Interviewer: What is the target?

Designer: It is a bacterial antibiotic biosynthesis monooxygenase, or perhaps one domain of it. Structures and outcomes alike are computed: each verdict here rests on a predicted interface, not a measured affinity, so whether any design really binds is unknown.

Interviewer: These are the two starting sequences. Where do they meet?
Target: MFVIAGTIAVDPSKRAQAVEPAAEMMRETRKEPGNLDYAFSLDMGEPGTIRVFEQWESQEALDLHFASPHMARFRETLGELGITGMNMQRYEIESVGPLF
Starting design (a 79-residue minibinder): QNFSPADVRERDRLVDELIDYLRRRPERYGDRAAIERIRELFRELSARQASTDIGVFFAFPFTVEEFVRFLEKQVEAAR

Predicted complex (target, then binder):
Amino acid sequence: MFVIAGTIAVDPSKRAQAVEPAAEMMRETRKEPGNLDYAFSLDMGEPGTIRVFEQWESQEALDLHFASPHMARFRETLGELGITGMNMQRYEIESVGPLF
Amino acid sequence: QNFSPADVRERDRLVDELIDYLRRRPERYGDRAAIERIRELFRELSARQASTDIGVFFAFPFTVEEFVRFLEKQVEAAR
């Protein structure tokens, strides 16, 4: 089990255009076997920043996700966004539980 | 949303590395015309000092043909 998390820097003037494509991507990804969480969030304090959080059961689940029809559709929409930076990391998860 | 000249030089270096990476893996990235098109599109982006992060290729990940379409949109937006 692992987490993928980080940021995507976008042109703030095009941020609103990302909302519906990102929402469709989230809806379809959350239906996938082996996806435990999948979120794109607008950063309230940094208008050019989209925060990414994904949780996956296995590498096999992630590989299927990359090959999915909804991923292919999402890639077709990215060209219209001004992506100026990305910082994405993988976290190997030892344990998960409630904070208290 | 413009790169500085230093940012353009650094991206140009990374683009050369990307092109070499793709050319070494023809069984996965066998469309040589698309690879050459990627280089041409980055030359246009550099001429306009347009910001585009090449790491996006690996993050989603793109095919070379999908990345050509992505870059064509970036060039169009930079005009």

Designer: The site on the target combines a helix, where greasy Phe66, Met71, Phe74 and Leu78 sit among charged Arg75 and Glu76, with a neighboring stretch from Ile83 to Met86. The binder covers it with helix 3, helix 4 and the short loop between them. Its Phe60, at the end of helix 3, packs on Met71, Phe74, Arg75, Leu78 and Met86.

Interviewer: Take E66K/K73R. What do the old residues do?

Designer: Both are on the binder's helix 4. Glu66 packs on the target's Arg75 and forms a salt bridge with it, though it also lies near like-charged Glu76. Lys73 packs on Gly79. The mutant is strongly disfavored by the calculation, so the incumbent stays. The model finds no reliable placement, leaving no new contacts to read. One plausible factor is Lys66 setting positive charge against Arg75.

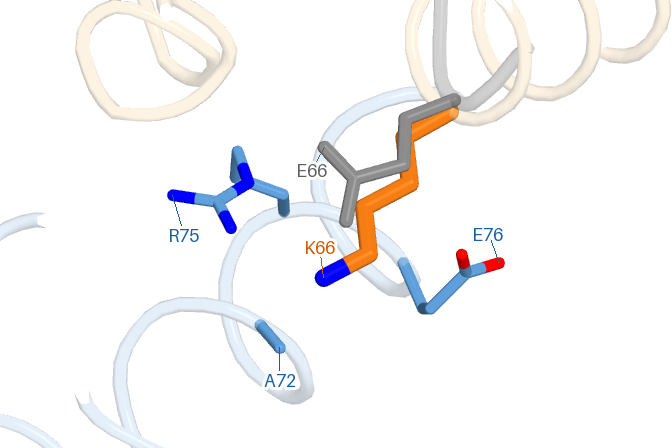
E66K, laid onto the earlier design's pose, with the old side chain gray, the new one orange and the target's Ala72, Arg75 and Glu76 blue. Only one of the repeated predictions is pictured each time, with dashes for its possible hydrogen bonds; the text follows the consensus of the predictions, so the two can differ.

Interviewer: And Q1M/F62Y/R69Y?

Designer: Gln1, at the start of the chain, only brushes the target's Asp11 and Thr84. Phe62, in the loop, packs on Arg75 and Leu78, while Arg69 on helix 4 makes a salt bridge with Glu76. Predicted affinity is much lower, and the incumbent is kept. Again the pose is too uncertain to interpret; Tyr69 has no positive charge to offer Glu76, which may contribute.

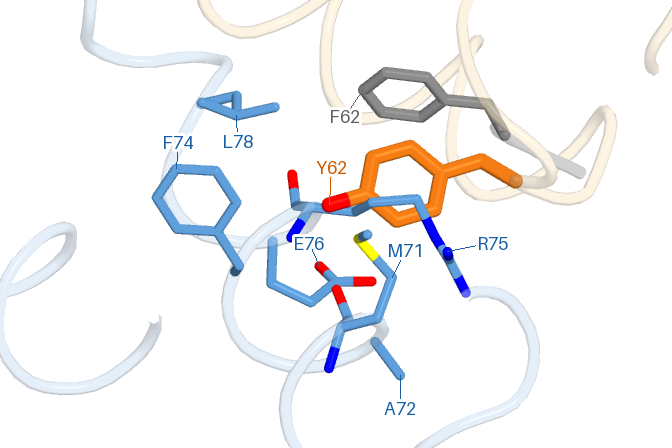
F62Y, laid onto the earlier design's pose, near the target's Arg75 and Leu78.

Interviewer: What about D53S/K73R/Q74N?

Designer: Asp53, on helix 3, bonds backbone to backbone with Ile83, packs on Thr84 and Gly85, and hydrogen-bonds through its side chain to Met86's backbone. Lys73 packs on Gly79, and Gln74's side chain hydrogen-bonds to the backbone of Gly79 and Leu81. This mutant is far inferior by the score and is dropped. No trustworthy pose shows what replaces those contacts, but Ser53 and Asn74 are shorter and may not reach their old partners.

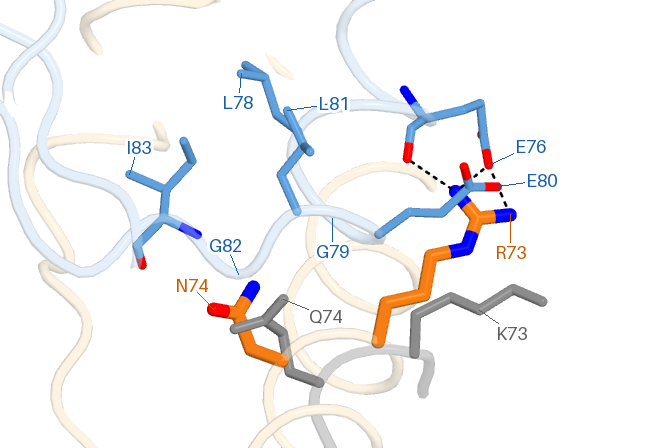
Q74N and K73R beside the target's Gly79, Glu80 and Leu81.

Interviewer: Then P61S/R69I?

Designer: Pro61, in the loop, packs on Phe66, and its backbone hydrogen-bonds to Arg75. Arg69 holds its salt bridge with Glu76. The pair of edits is predicted to impair binding severely, so the incumbent stands. The predicted pose is unreliable here too. Ile69 cannot pair with Glu76's charge, a likely part of the problem.

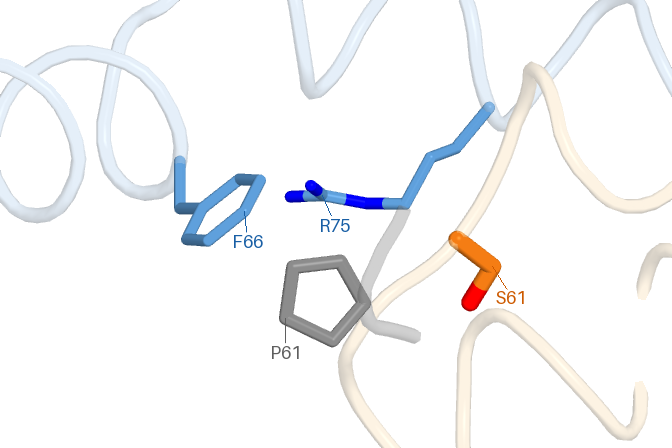
P61S, laid onto the earlier design's pose, near the target's Phe66 and Arg75.

Interviewer: How about T52V/F58H/P61G?

Designer: On helix 3, Thr52 merely grazes Ile83 and Phe58 has no lasting contact with the target. Pro61 has the contacts just described. The mutant is favored by the calculation, a plain gain, and all three edits carry forward. Gly61 keeps the backbone hydrogen bond to Arg75 but loses the packing on Phe66, which His58 now lightly touches. Val52 has no steady contact, and Ser51 and Asp53 lose contacts around Ile83 and Thr84. The contacts do not explain the gain, nor can any one edit claim it.

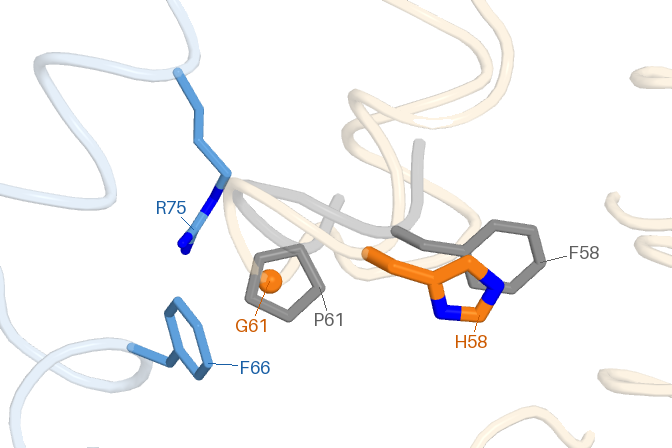
P61G and F58H near the target's Phe66 and Arg75.

Interviewer: On that new incumbent, what of E76A/A78L?

Designer: These are the binder's own Glu76 and Ala78, near the end of helix 4, and neither has a steady contact with the target. The mutant is level with the incumbent by the score, and the edits are not adopted. Ala76 and Leu78 remain without contacts. Elsewhere Phe60 gains Ile8, and Lys73 packs on Gly79 while trading its salt bridge with the target's Glu76 for one with Glu80. Residues this far from the target probably have little direct influence.

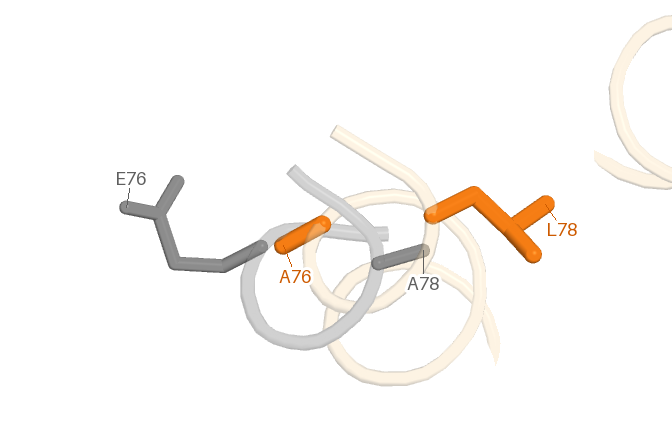
E76A and A78L, with no target residue close enough to be drawn.

Interviewer: Now D53W/G61E/F62E?

Designer: In the incumbent, Asp53 packs on Gly85 and Met86 and its side chain hydrogen-bonds to Met86's backbone. Gly61 offers its backbone to Arg75, and Phe62 packs on Arg75 and Leu78. The mutant is predicted to destabilize the complex, so it goes no further. The pose shifts: Trp53 packs on Gly79, Gly82 and Ile83, Glu61 on Phe66, and Glu62 gains a salt bridge with Arg75 but loses Leu78. A charged side chain probably suits greasy Leu78 poorly.

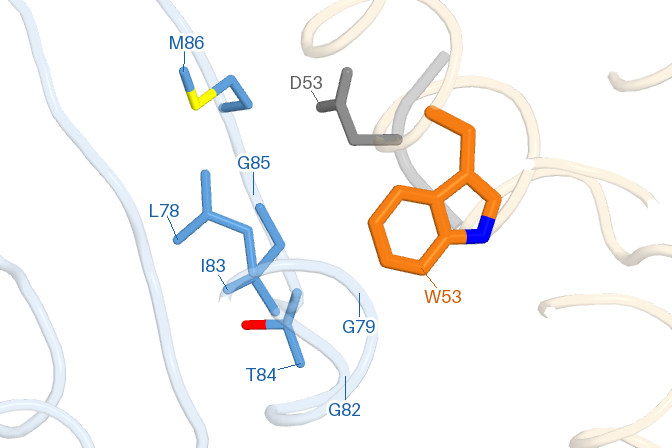
D53W among the target's Gly79, Gly82, Ile83, Gly85 and Met86.

Interviewer: And R48E/D53Y?

Designer: Arg48, also on helix 3, has no steady contact, while Asp53 has the Gly85 and Met86 contacts just mentioned. Predicted affinity is much higher, and both edits join the incumbent. Glu48 still touches nothing, and Tyr53 only skims Ile83. Nearby, Val52 now packs on Thr84 and Gly85, and Phe60 reaches Ile8, though Lys73 loses its salt bridge with Glu76. The better-seated Val52 and Phe60 may help, but so large a gain is not fully explained, and the two edits cannot be separated.

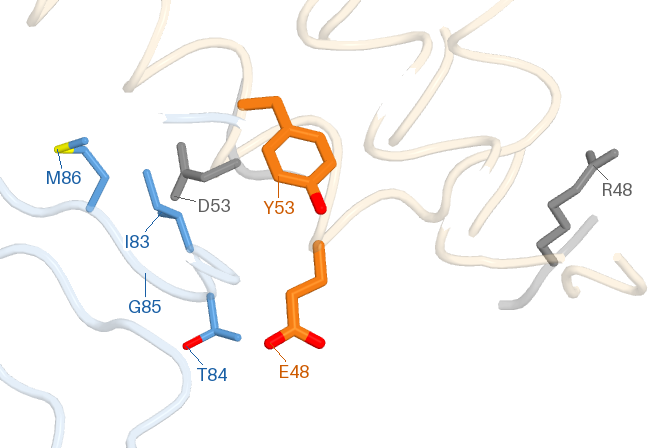
D53Y and R48E near the target's Ile83, Thr84, Gly85 and Met86.

Interviewer: Next, F62A/F70Q/K73S?

Designer: Phe62 packs on Arg75 and Leu78. On helix 4, Phe70 packs on Leu78 and Gly79, and Lys73 packs on Gly79 with a salt bridge to Glu80. The mutant is predicted to impair binding badly, and the incumbent remains. Ala62 barely meets Arg75, while Gln70 and Ser73 have no steady contact. Arg69's salt bridge with Glu76 also disappears. Losing two aromatic side chains likely strips away much of the greasy packing.

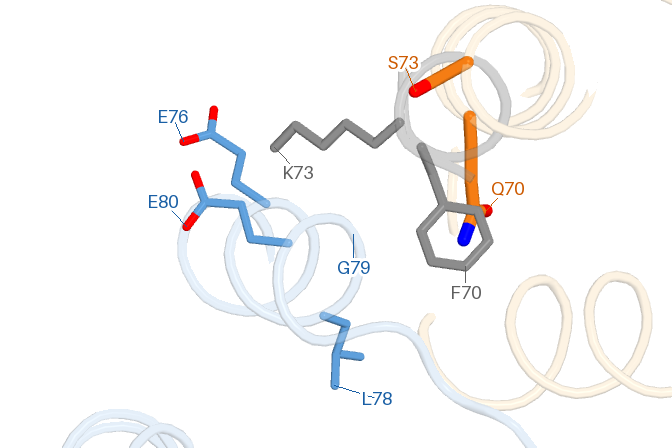
K73S and F70Q near the target's Leu78, Gly79 and Glu80.

Interviewer: F60W/F70W keeps both positions aromatic. What happens?

Designer: Phe60 packs on Ile8, Met71, Phe74, Arg75, Leu78 and Met86, and its backbone hydrogen-bonds to Arg75. Phe70 covers Leu78 and Gly79. The calculation strongly disfavors the mutant, which is set aside. Trp60 swaps packing on Arg75 for Ile83, and Trp70 keeps both its contacts, yet Arg69 loses its salt bridge and Lys73 its packing on Gly79. The larger tryptophans may crowd a surface that phenylalanine fits.

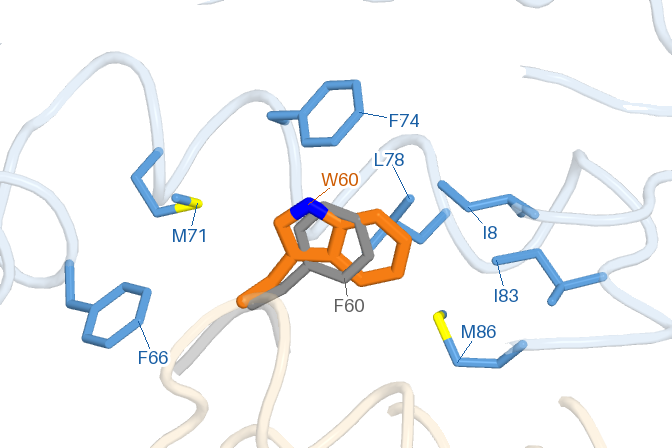
F60W among the target's Ile8, Met71, Phe74, Leu78, Ile83 and Met86.

Interviewer: What does V52Y/G61V do?

Designer: Val52 packs on Ile83, Thr84 and Gly85; Gly61 just touches Phe66 and Arg75. The mutant is inferior by the score, and the incumbent holds. Tyr52 hydrogen-bonds through its side chain to Thr84's backbone but gives up Ile83. Val61 packs on Phe66 and forms a backbone hydrogen bond to Arg75, while Phe60 stops packing on Arg75. With contacts both won and lost, the cause stays unclear.

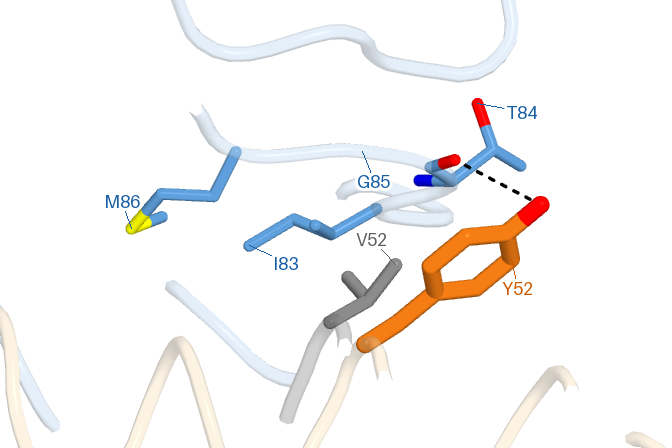
V52Y near the target's Ile83, Thr84 and Gly85.

Interviewer: And F62D/E66A?

Designer: Phe62 spans Arg75 and Leu78, and Glu66 packs on and salt-bridges Arg75. Together the edits are predicted to destabilize the complex greatly, so neither is kept. Asp62 makes its own salt bridge with Arg75 but leaves Leu78, and Ala66 touches nothing steadily. Ala59 also loses Met86. The new charge pair apparently does not make up for the lost greasy contact.

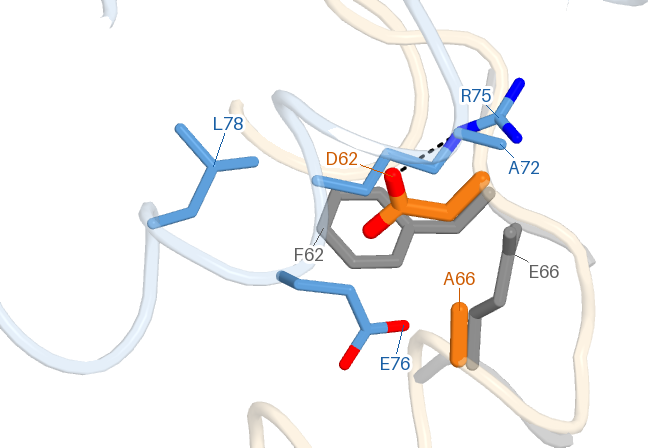
F62D and E66A near the target's Arg75, Glu76 and Leu78.

Interviewer: Does F62Q/R69N fare differently?

Designer: The old pair is Phe62 on Arg75 and Leu78, and Arg69 in its salt bridge with Glu76. Predicted affinity is lower, and the incumbent is unchanged. Gln62 packs on Arg75 alone, and Asn69 has no steady contact. Asn69 is uncharged, so the attraction to Glu76 is gone, a probable contributor.

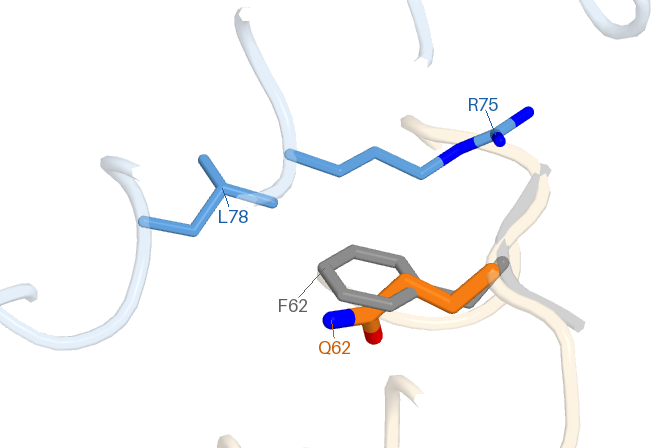
F62Q near the target's Arg75 and Leu78.

Interviewer: F62Y/E66K/R69Y?

Designer: This replaces Phe62's packing, Glu66's salt bridge with Arg75 and Arg69's with Glu76. The mutant is disfavored by the calculation and not carried on. Tyr62 still packs on Arg75 and Leu78, but Lys66 faces like-charged Arg75 and Tyr69 finds no steady partner. Ala59, Phe60 and Lys73 each lose a contact as well. The broken charge pairing is the likeliest reason.

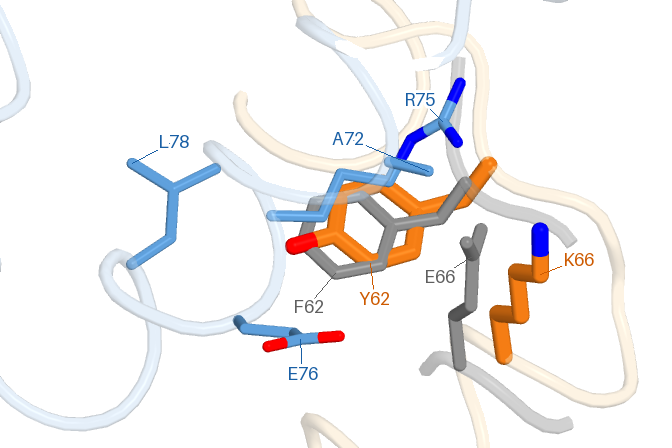
E66K and F62Y near the target's Arg75, Glu76 and Leu78.

Interviewer: And F60L/E66D?

Designer: Phe60 is the broad greasy contact at the end of helix 3, and Glu66 the partner of Arg75. The mutant is far inferior by the score; the incumbent stays. Leu60 packs only on Met71 and Leu78, though its backbone hydrogen bond survives, and Asp66 just brushes Arg75. Both new side chains are smaller, which probably costs contact.

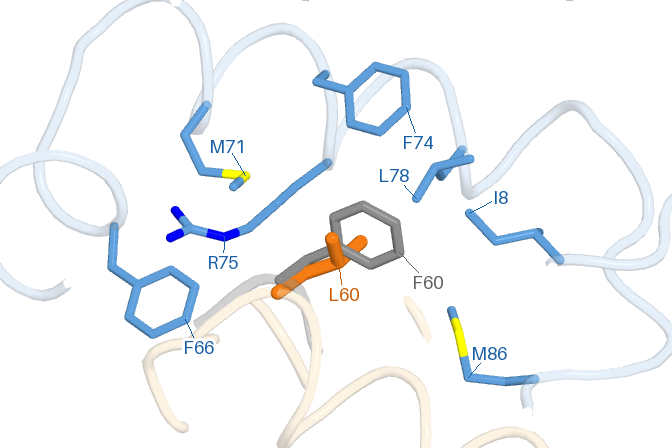
F60L among the target's Ile8, Met71, Phe74, Arg75, Leu78 and Met86.

Interviewer: What of V52H/F60W/Q74S?

Designer: Val52 sits on Ile83, Thr84 and Gly85, Phe60 on its greasy patch, and Gln74's side chain hydrogen-bonds to Gly79's backbone. The trio is predicted to impair binding severely and is discarded. His52 loses Thr84, and Ser74 only grazes Gly79. Trp60 keeps every Phe60 contact and adds Phe40, so lost packing there is not the answer. Ser74's shorter reach may be part of it.

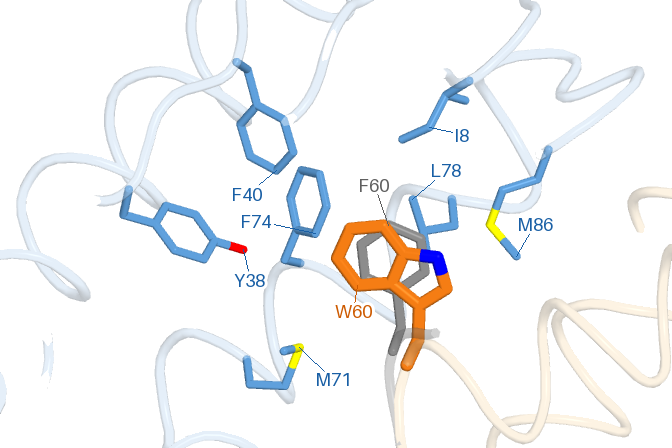
F60W among the target's Ile8, Phe40, Met71, Phe74, Leu78 and Met86.

Interviewer: V52T/F62M?

Designer: Val52 covers Ile83, Thr84 and Gly85; Phe62 covers Arg75 and Leu78. The mutant is predicted to weaken binding, and the incumbent is retained. Thr52 packs only on Gly85, whereas Met62 holds both old contacts. Threonine's added polarity may suit Ile83 less well.

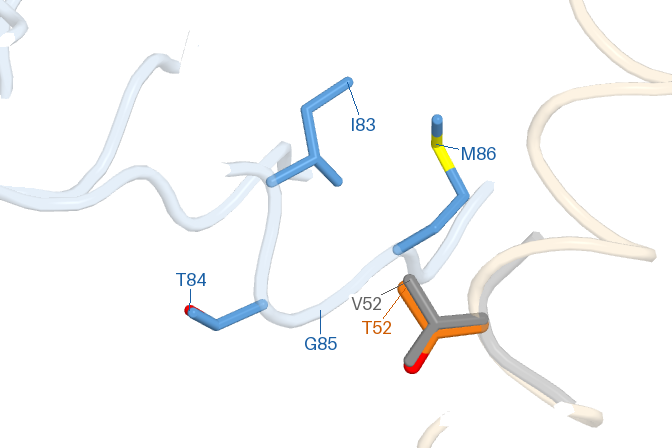
V52T near the target's Ile83, Thr84 and Gly85.

Interviewer: And V52L/Y53R/F60V?

Designer: Here Val52 and Phe60 have their usual packing, and Tyr53 skims Ile83. By the score the mutant is inferior, so nothing changes. Leu52 keeps its contacts and adds Met86, and Arg53 still skims Ile83. Val60 retains the backbone hydrogen bond but packs only on Arg75 and Leu78. Its small side chain probably leaves the greasy patch underfilled.

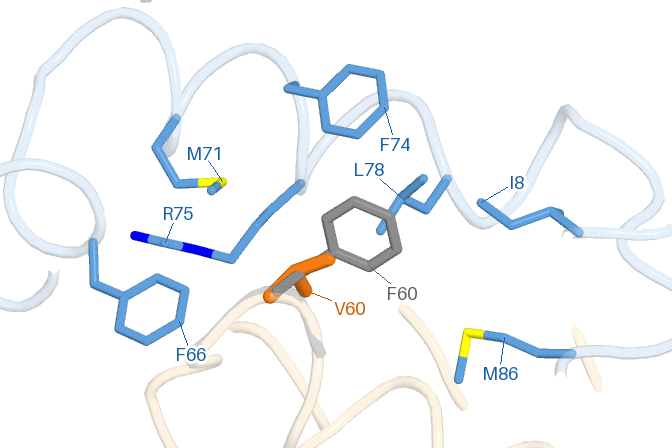
F60V among the target's Ile8, Met71, Phe74, Arg75, Leu78 and Met86.

Interviewer: V56M/F60L/F70L?

Designer: Val56, on helix 3, packs on Ile83 and Met86; Phe60 and Phe70 cover the target's helix. Predicted affinity is far lower, and the incumbent stands. Met56 adds Leu78, but Leu60 packs only on Met86, Leu70 merely grazes Leu78 and Gly79, and Ala59 loses Met86. Replacing two aromatic rings with leucine likely sacrifices contact surface.

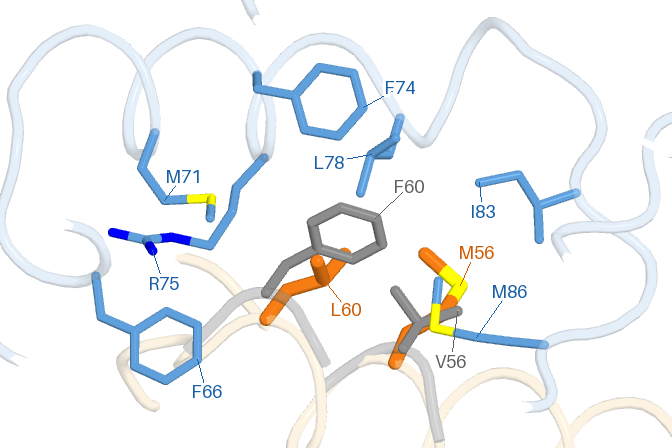
F60L and V56M near the target's Met71, Phe74, Leu78, Ile83 and Met86.

Interviewer: So which design comes out on top?

Designer: The one carrying R48E/T52V/D53Y/F58H/P61G, which is far superior to the start by the score, with a confident predicted interface.
Best design: QNFSPADVRERDRLVDELIDYLRRRPERYGDRAAIERIRELFRELSAEQASVYIGVFHAFGFTVEEFVRFLEKQVEAAR

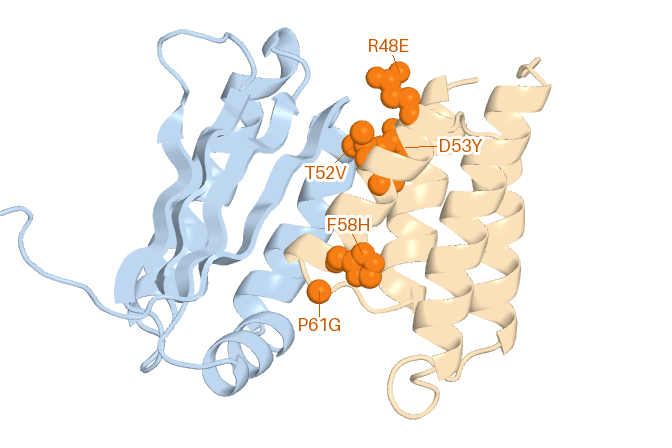
The whole final complex, with the target pale blue, the binder pale orange and the side chains that differ from the start as orange spheres.

Interviewer: What does this target want from a binder?

Designer: The predictions favor a large aromatic at 60, specifically phenylalanine, over the patch from Ile8 and Met71 to Met86; tryptophan, leucine and valine all appear only in losing mutants. Phenylalanine also looks best at 62 and 70, against Leu78. At 62, acids can pair with Arg75 yet still lose, and even tyrosine and methionine, which keep the contacts, sit in losing combinations.

Around that core, the predictions favor charges that match: Glu66 toward Arg75, Arg69 toward Glu76 and Lys73 toward Glu80. Gln74 seems to need its length to reach Gly79's backbone. On helix 3, a compact greasy valine suits 52, beside Ile83 and Thr84, and valine is also the better-supported choice at 56. Tyr53 and Gly61 belong to winning combinations, but their own contributions are unproven.

What to avoid, then, is positive charge facing Arg75, loss of the positive charge facing Glu76, and shrinking or polar swaps at the aromatic positions. All of this keeps one doubt: every mutant combines edits, so no position is tested alone.